Side-chain preferences of a helical minibinder against ribosome-binding factor A

A phenylalanine in a loop of bacterial ribosome-binding factor A lay at the centre of the site studied here. Around it were several isoleucines, a leucine and a polar stretch containing lysines and aspartates. A 75-residue helical minibinder was modelled against this surface. All structures and effects on binding described below came from computation, not from experiment.

Target sequence: MSRQQRISSLLKTEISTLLIKKINDDRIGFISITDIKLSSDLAHAWVYYSQIGNEQEKERTKKGLASATKFIHAELSKMIRYMSIPKLHFRFDESLEKGIKLSKKIDEISQ

Starting binder sequence: MVELLKIALSSLLELARASGDPEIAAEVSRLRDELDAAGDPSPEQLAQMSERFQRLARELKARVRRERAEERRQQ

The predicted pose of the binder on its target:
Amino acid sequence: MSRQQRISSLLKTEISTLLIKKINDDRIGFISITDIKLSSDLAHAWVYYSQIGNEQEKERTKKGLASATKFIHAELSKMIRYMSIPKLHFRFDESLEKGIKLSKKIDEISQ
Amino acid sequence: MVELLKIALSSLLELARASGDPEIAAEVSRLRDELDAAGDPSPEQLAQMSERFQRLARELKARVRRERAEERRQQ
């Protein structure tokens, strides 16, 4: 596993744990972190997530994650002291949802 | 939607285990097995499974919040 893959895996685990254990923002529903992409200088991390729910629930989660980002970064910095934690950017995983819809349409056509 | 629910269940199971909640982990594991066995569930089946998932997610969150509140009182 590459250094970036090890850092991404660590952040995925720790962020998921923080969201359920330490975040008290009721706007944030249950999310699954699907991928973390790091910039080459490790200054930025894009945290992709998926969520089951209606559009109102997804919009509330988006706002809650934006509000919680500084707290999450601070907690990660306390727990992982041997490196600087990248600036976090939460992004809904649009490609996952589109990929699932396209795959289903292909299956229907190819029958 | 089946793939999204599979991803959600895997994440919830991992968190339930990490939180030390074997009852929630067992319920989530059972729901995942039901989804796998269904293959291509009807829209009604999928809605029922999604509702069960949402209840389990809310319950795990509530249990974790109670545990955190107890820890703070002991500090």

In the starting model, the binder's first helix ran across target Phe30, Ser32 and Ile52, with its amino-terminal end against target Leu96 and Ile100. Its third helix also met Phe30 and Ile52, then continued past target Ile20 and Lys21 towards Asp26. Each step made one or two substitutions in the binder and was compared with the baseline, meaning the best design up to that point.

1. The substitution V64D was predicted to be strongly deleterious. Binder Val64, in the third helix, had rested against target Ile20 and Lys21. Aspartate kept only the lysine contact, the binder shifted on the target, and the hydrogen bond from binder Gln54 to the backbone of target Ile52 disappeared. Although an acid might seem a natural partner for lysine, no salt bridge appeared. A carboxylate is costly to remove from water and probably made a poor replacement for a nonpolar group beside Ile20. The starting design remained the baseline.

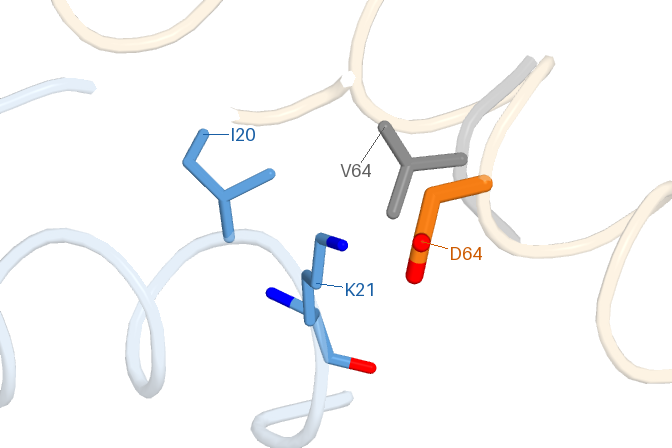
V64D beside target Ile20 and Lys21, with the old side chain in gray, the new one in orange and the target's residues in blue. The close-ups each come from a single predicted structure, whose polar contacts are dashed; some don't hold up in repeat predictions, and the text doesn't count them.

2. With L4V and L15A together in the first helix, computed binding went up. Binder Leu4 had touched target Leu96 and Ile100; valine kept both and added Ile52. Binder Leu15 had reached target Ser16, Ile20 and Phe30, whereas alanine met only Ile20. Elsewhere, binder Glu3 lost contact with target Ile100, as did binder Leu60 with target Ile20. The gain therefore did not come from a more extensive set of contacts. Smaller side chains may have let the helix settle more comfortably, but neither substitution was tested alone. Both were carried into the new baseline.

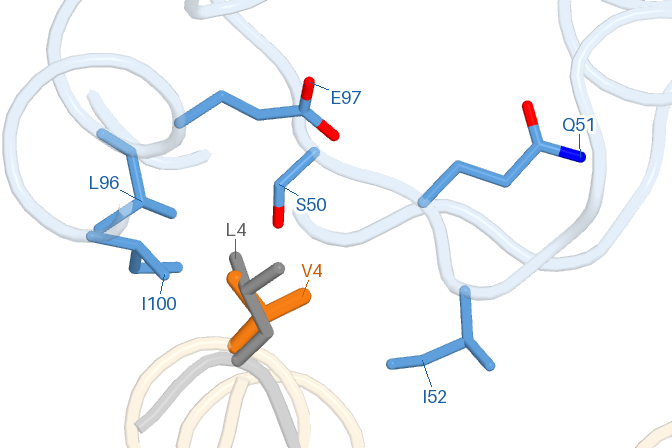
L4V among target residues including Ile52, Leu96 and Ile100.

3. I7V was predicted to be neutral. In the baseline, binder Ile7 of the first helix only grazed target Ser32, Thr34, Ser50 and Leu96, while valine made a definite contact with Leu96. Both side chains are nonpolar and branch at the beta carbon, so the extra carbon of isoleucine apparently contributed little. With no clear gain, Ile7 was retained.

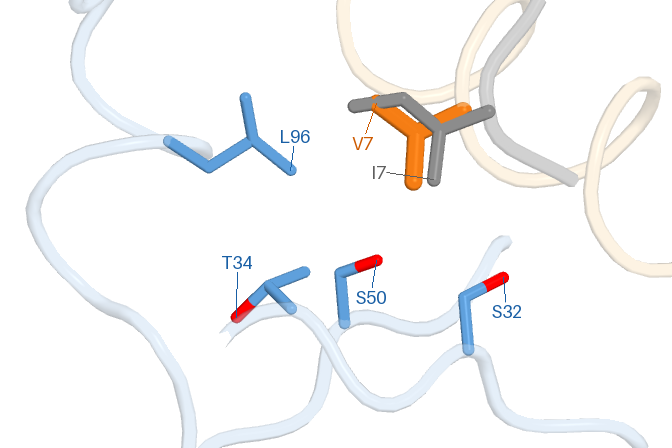
I7V near target Ser32, Thr34, Ser50 and Leu96.

4. The pair I7L and S11Y came out far behind in the prediction. Binder Ile7 had made only the light contacts just described, but Ser11, one helical turn along, had sat against target Phe30 and Ser32 and formed a hydrogen bond with the latter. The variant could not be placed reliably on the target, so its contacts were unknown. A tyrosine ring may have been too large for the space a serine had filled, although an effect of leucine could not be excluded. Neither substitution was kept.

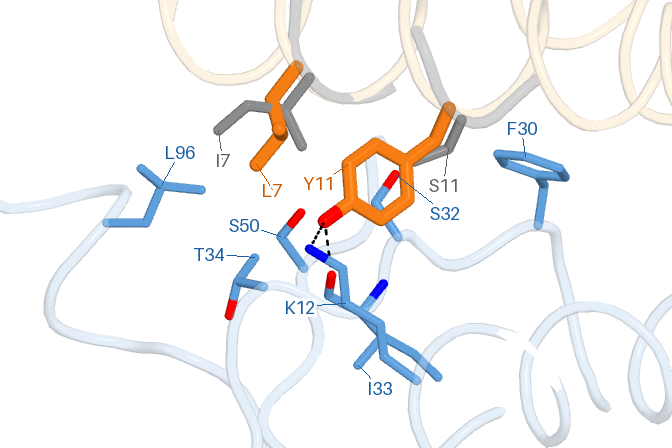
S11Y and I7L with nearby target residues, including Phe30, Ser32, Thr34 and Leu96.

5. L12Y was predicted to be highly damaging. Binder Leu12, in the first helix, had lain against target Phe30, and with tyrosine there the model gave no dependable binding arrangement. Aromatic rings can pair favourably, but only where there is room and a suitable angle. The longer, more rigid side chain, with its polar hydroxyl, plausibly fitted this space less well. Leucine stayed.

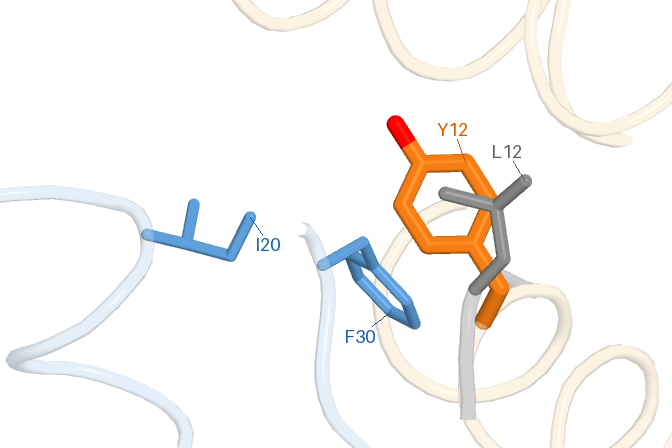
L12Y near target Ile20 and Phe30, with the variant laid onto the earlier design's pose.

6. Computed binding went down when A8S was combined with V64A. In the first helix, binder Ala8 had brushed target Phe30, Ser32 and Ile52, and serine did the same without adding a hydrogen bond. In the third, binder Val64 had pressed against target Ile20, whereas alanine scarcely reached Ile20 or Lys21. Binder Ala15 also lost Ile20, and binder Arg68 lost a hydrogen bond to the backbone of target Lys21. Thinner nonpolar coverage of Ile20 would fit both this step and V64D, though the serine may have shared the blame. The baseline was unchanged.

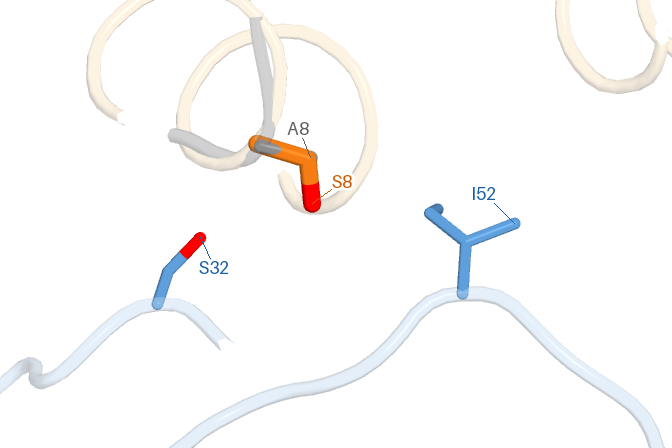
A8S beside target Ser32 and Ile52.

7. The design carrying A57V was predicted to bind much worse. Binder Ala57, in the third helix, had touched target Phe30, and valine touched it too, so the contacts alone did not explain the loss. One possibility was that the ring lay too close to the helix to admit two more methyl groups; valine also favours a helix less than alanine does. The substitution was discarded.

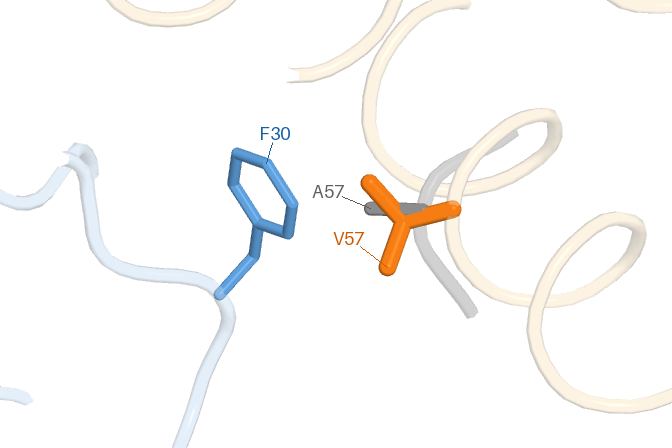
A57V against target Phe30.

8. A18V was predicted to be beneficial. Position 18, in the binder's first helix, formed a hydrogen bond to target Lys21 through its backbone both before and after the substitution. The differences appeared nearby: binder Ala15 moved its contact from target Ile20 to Phe30, and binder Leu60 regained Ile20. The larger side chain thus seemed to act indirectly, perhaps by adjusting how the two helices sat over these hydrophobic residues. Val18 joined Val4 and Ala15 in the baseline.

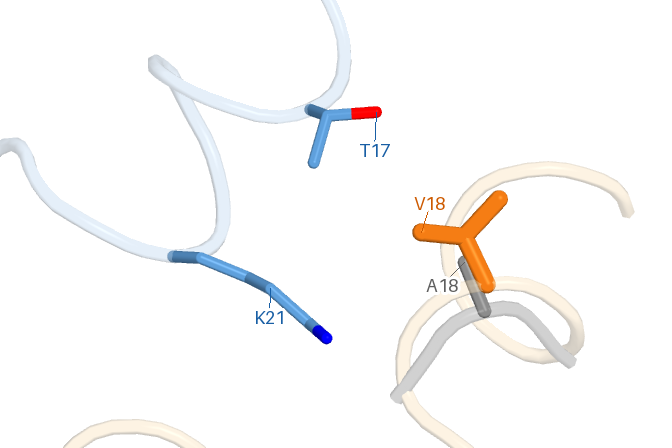
A18V near target Thr17 and Lys21.

9. Together, L5F and I7T came out behind in the prediction. Both lay in the first helix, and both preserved their partners: binder Phe5 met target Ile52 as leucine had, and binder Thr7 met target Leu96 as isoleucine did in the current baseline. The contacts therefore offered no clear cause. Threonine resembles valine in shape but brings a hydroxyl to a nonpolar contact, and phenylalanine may have fitted Ile52 less closely than leucine. Neither was adopted.

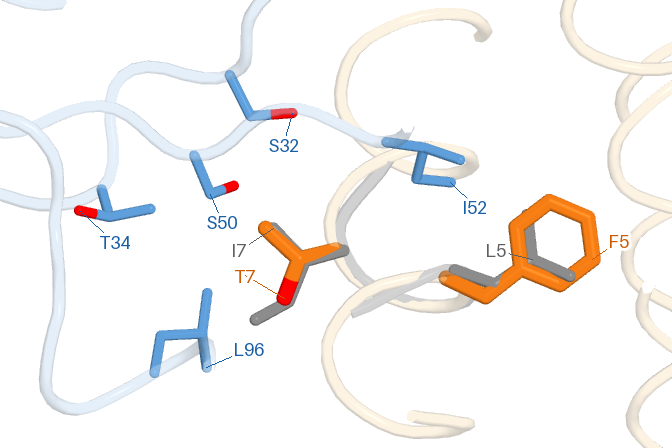
I7T and L5F with target Ser32, Thr34, Ser50, Ile52 and Leu96.

10. Q54F lowered computed binding sharply. Binder Gln54, in the third helix, had formed a hydrogen bond with the backbone of target Ile52. Phenylalanine lay against the same residue but had no polar group with which to keep that bond. Binder Ala15 also lost target Phe30, and binder Lys61 lost a hydrogen bond to the backbone of target Ile28. The glutamine may therefore have helped to position the binder, a role that added hydrophobic surface could not fill. It was retained.

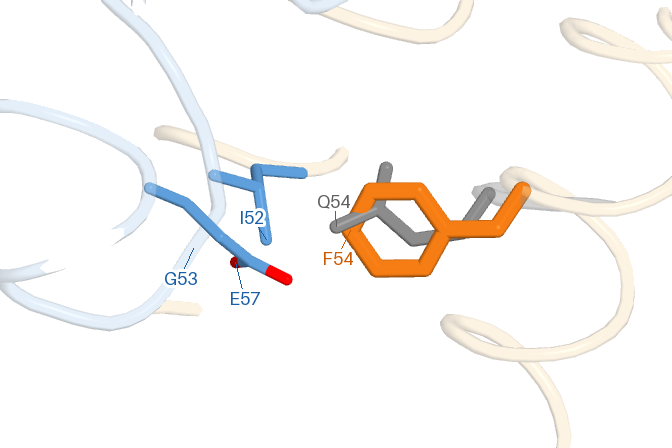
Q54F beside target Ile52, Gly53 and Glu57.

11. S11F was predicted to be severely deleterious. In place of binder Ser11, phenylalanine still touched target Phe30 and Ser32 and extended to Lys12 and Ile33, but the hydrogen bond to Ser32 was gone. Reaching more of the target evidently did not compensate. This single substitution supported the reading of step 4, that a large ring was ill suited to a position where a small hydroxyl group had found a partner. The baseline kept its serine.

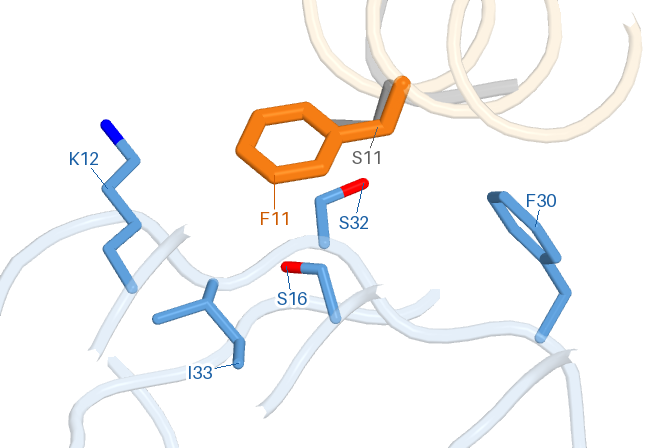
S11F among target Lys12, Ser16, Phe30, Ser32 and Ile33.

12. With F53L, the binder was predicted to bind worse. From the third helix, binder Phe53 had bridged target Phe30 and Ile52; leucine made only a glancing contact with Phe30 and none with Ile52. As in step 10, binder Ala15 parted from Phe30 and binder Lys61 from the backbone of target Ile28. Leucine was hydrophobic but apparently lacked the reach and breadth to span both partners, and Phe53 stayed.

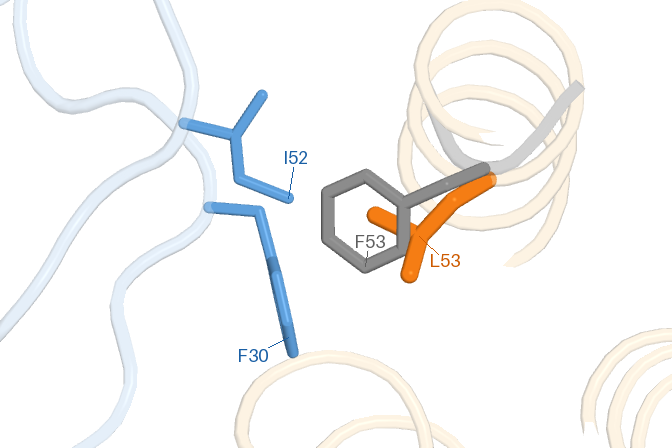
F53L between target Phe30 and Ile52.

13. The combination of F53Y and R65G was predicted to be very damaging. Binder Tyr53 preserved the contacts of phenylalanine with target Phe30 and Ile52. Further along the third helix, glycine made no stable contact where binder Arg65 had formed a salt bridge with target Asp26, and binder Arg68 lost its hydrogen bond to target Asn24. These polar losses, along with the tendency of glycine to loosen helices, offered the more visible explanation, but a penalty for the tyrosine hydroxyl remained possible. Both substitutions were dropped.

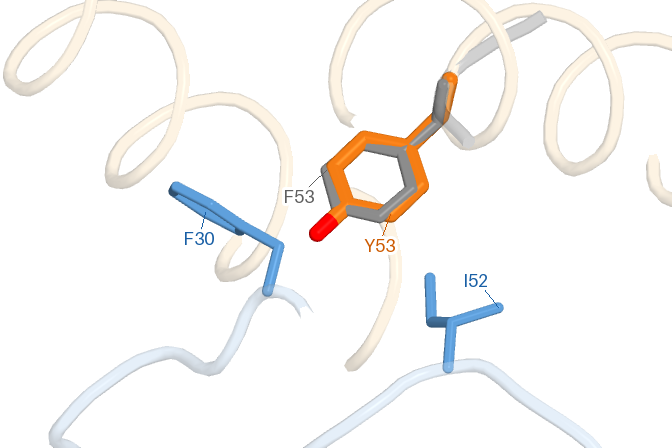
F53Y between target Phe30 and Ile52.

14. A large fall in computed binding followed L5R and L12V. In the first helix, binder Leu5 had covered part of target Ile52 and binder Leu12 part of target Phe30. No trustworthy placement emerged for the variant. Arginine would have brought a charge to a nonpolar contact, and valine would have had less reach towards the ring, so either or both could have been responsible. The two leucines were kept.

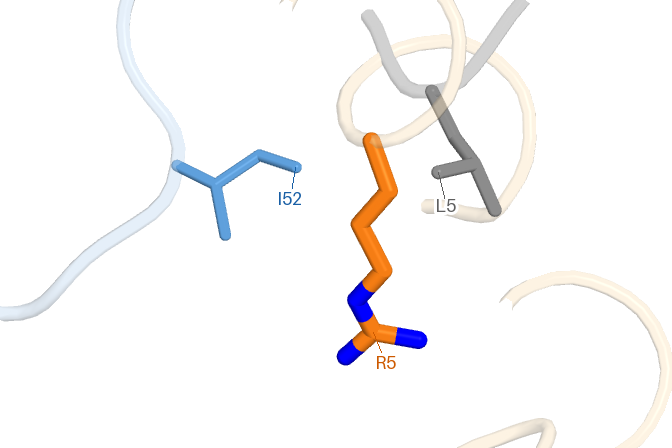
L5R near target Ile52.

15. The variant with L5V and A8S came out behind the baseline in the prediction. Binder Val5 still met target Ile52, and binder Ser8 now rested on that residue, where alanine had only skimmed it along with Phe30 and Ser32. Binder Val4, however, lost its own contact with Ile52. Shortening one side chain and making another polar may have given this isoleucine a poorer nonpolar environment. A8S had now appeared in two unfavourable pairs, but never alone, so its own cost was unresolved. Neither substitution was carried forward.

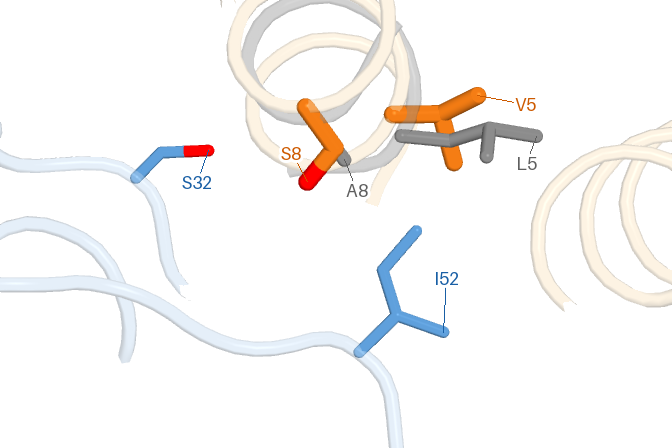
A8S and L5V beside target Ser32 and Ile52.

16. L60G with R65K was predicted to bind far worse. In the third helix, binder Leu60 had lain against target Ile20, and binder Arg65 had paired with target Asp26. The model could not settle the variant on the target with any confidence. Glycine removed a hydrophobic side chain and may have destabilized the helix, while lysine kept the positive charge but changed its reach and geometry. Their effects could not be separated, and the baseline stood.

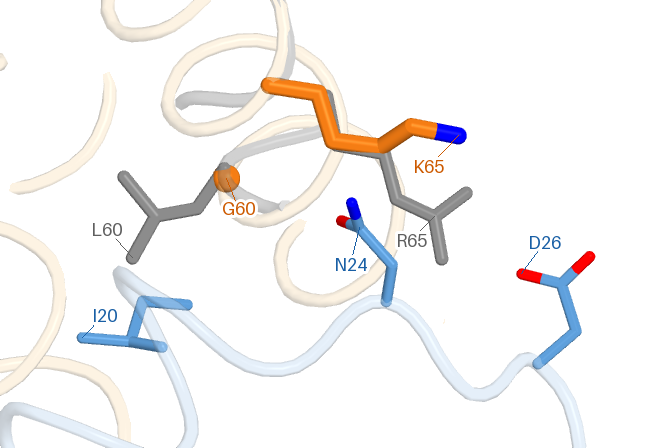
R65K and L60G near target Ile20, Asn24 and Asp26, with the variant laid onto the earlier design's pose.

17. I7Q was predicted to be deleterious. Binder Ile7 had touched target Leu96, whereas glutamine lay against target Ser32 and Thr34 without a hydrogen bond to either. Binder Val4 gained a contact with target Ile100, which did not offset the change. Read alongside the tolerated valine and, more tentatively, the threonine of step 9, this suggested that position 7 was best served by a nonpolar side chain facing Leu96. Isoleucine was retained.

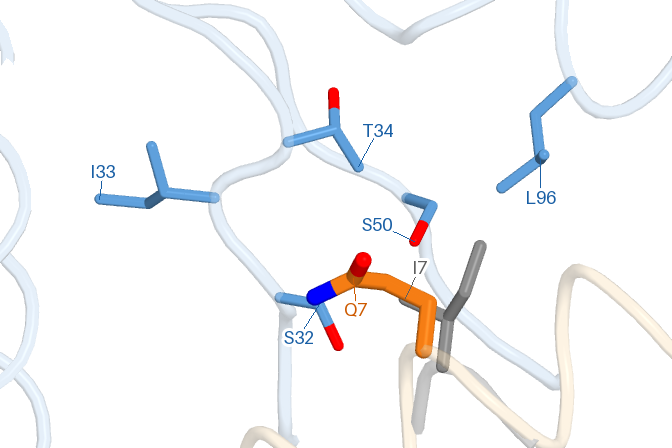
I7Q among target Ser32, Ile33, Thr34, Ser50 and Leu96.

The best design overall was the baseline established at step 8, carrying L4V, L15A and A18V. It was predicted to bind far better than the starting design, and its interface was modelled with confidence.

Final binder sequence: MVEVLKIALSSLLEAARVSGDPEIAAEVSRLRDELDAAGDPSPEQLAQMSERFQRLARELKARVRRERAEERRQQ

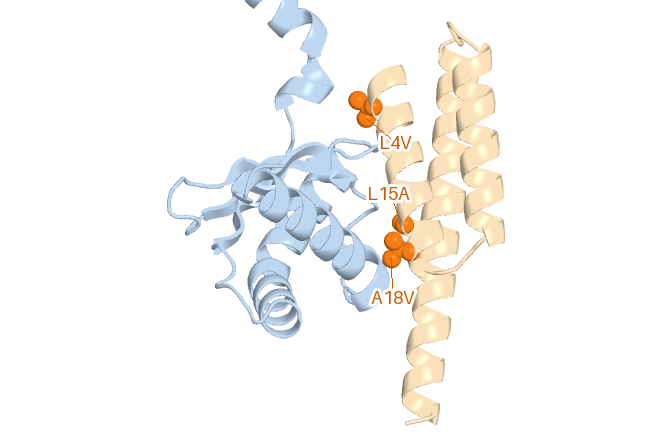
The whole final complex, with the target in pale blue, the binder in pale orange and the side chains that differ from the start as orange spheres.

Taken together, the predictions favoured a closely fitted surface around target Phe30, built from binder Ser11, Leu12, Ala15, Phe53 and Ala57. Size mattered in both directions: small residues were preferred at 11 and 57, leucine over tyrosine at 12, and a phenylalanine at 53 broad enough to reach target Ile52 as well. On either side, the preferred design placed medium-sized aliphatic residues on the target's hydrophobic patches, with binder Val4, Leu5 and Ile7 covering Ile52 and Leu96, and binder Leu60 and Val64 covering Ile20. Valine also served at 7 and improved on alanine at 18, although the evidence for positions 4, 5, 15 and 60 came only from paired substitutions.

The predictions also favoured keeping the polar links: binder Ser11 to target Ser32, binder Gln54 and Lys61 to the backbone of target Ile52 and Ile28, binder Arg65 to target Asp26, and binder Arg68 to target Lys21 and Asn24. Of these, only Ser11 and Gln54 were replaced singly. The changes to avoid, on this computed evidence, were rings in place of those two hydrogen-bonding residues, extra bulk at 12 or 57, charged or polar groups at 64 or 7, and, less certainly, glycine in the third helix.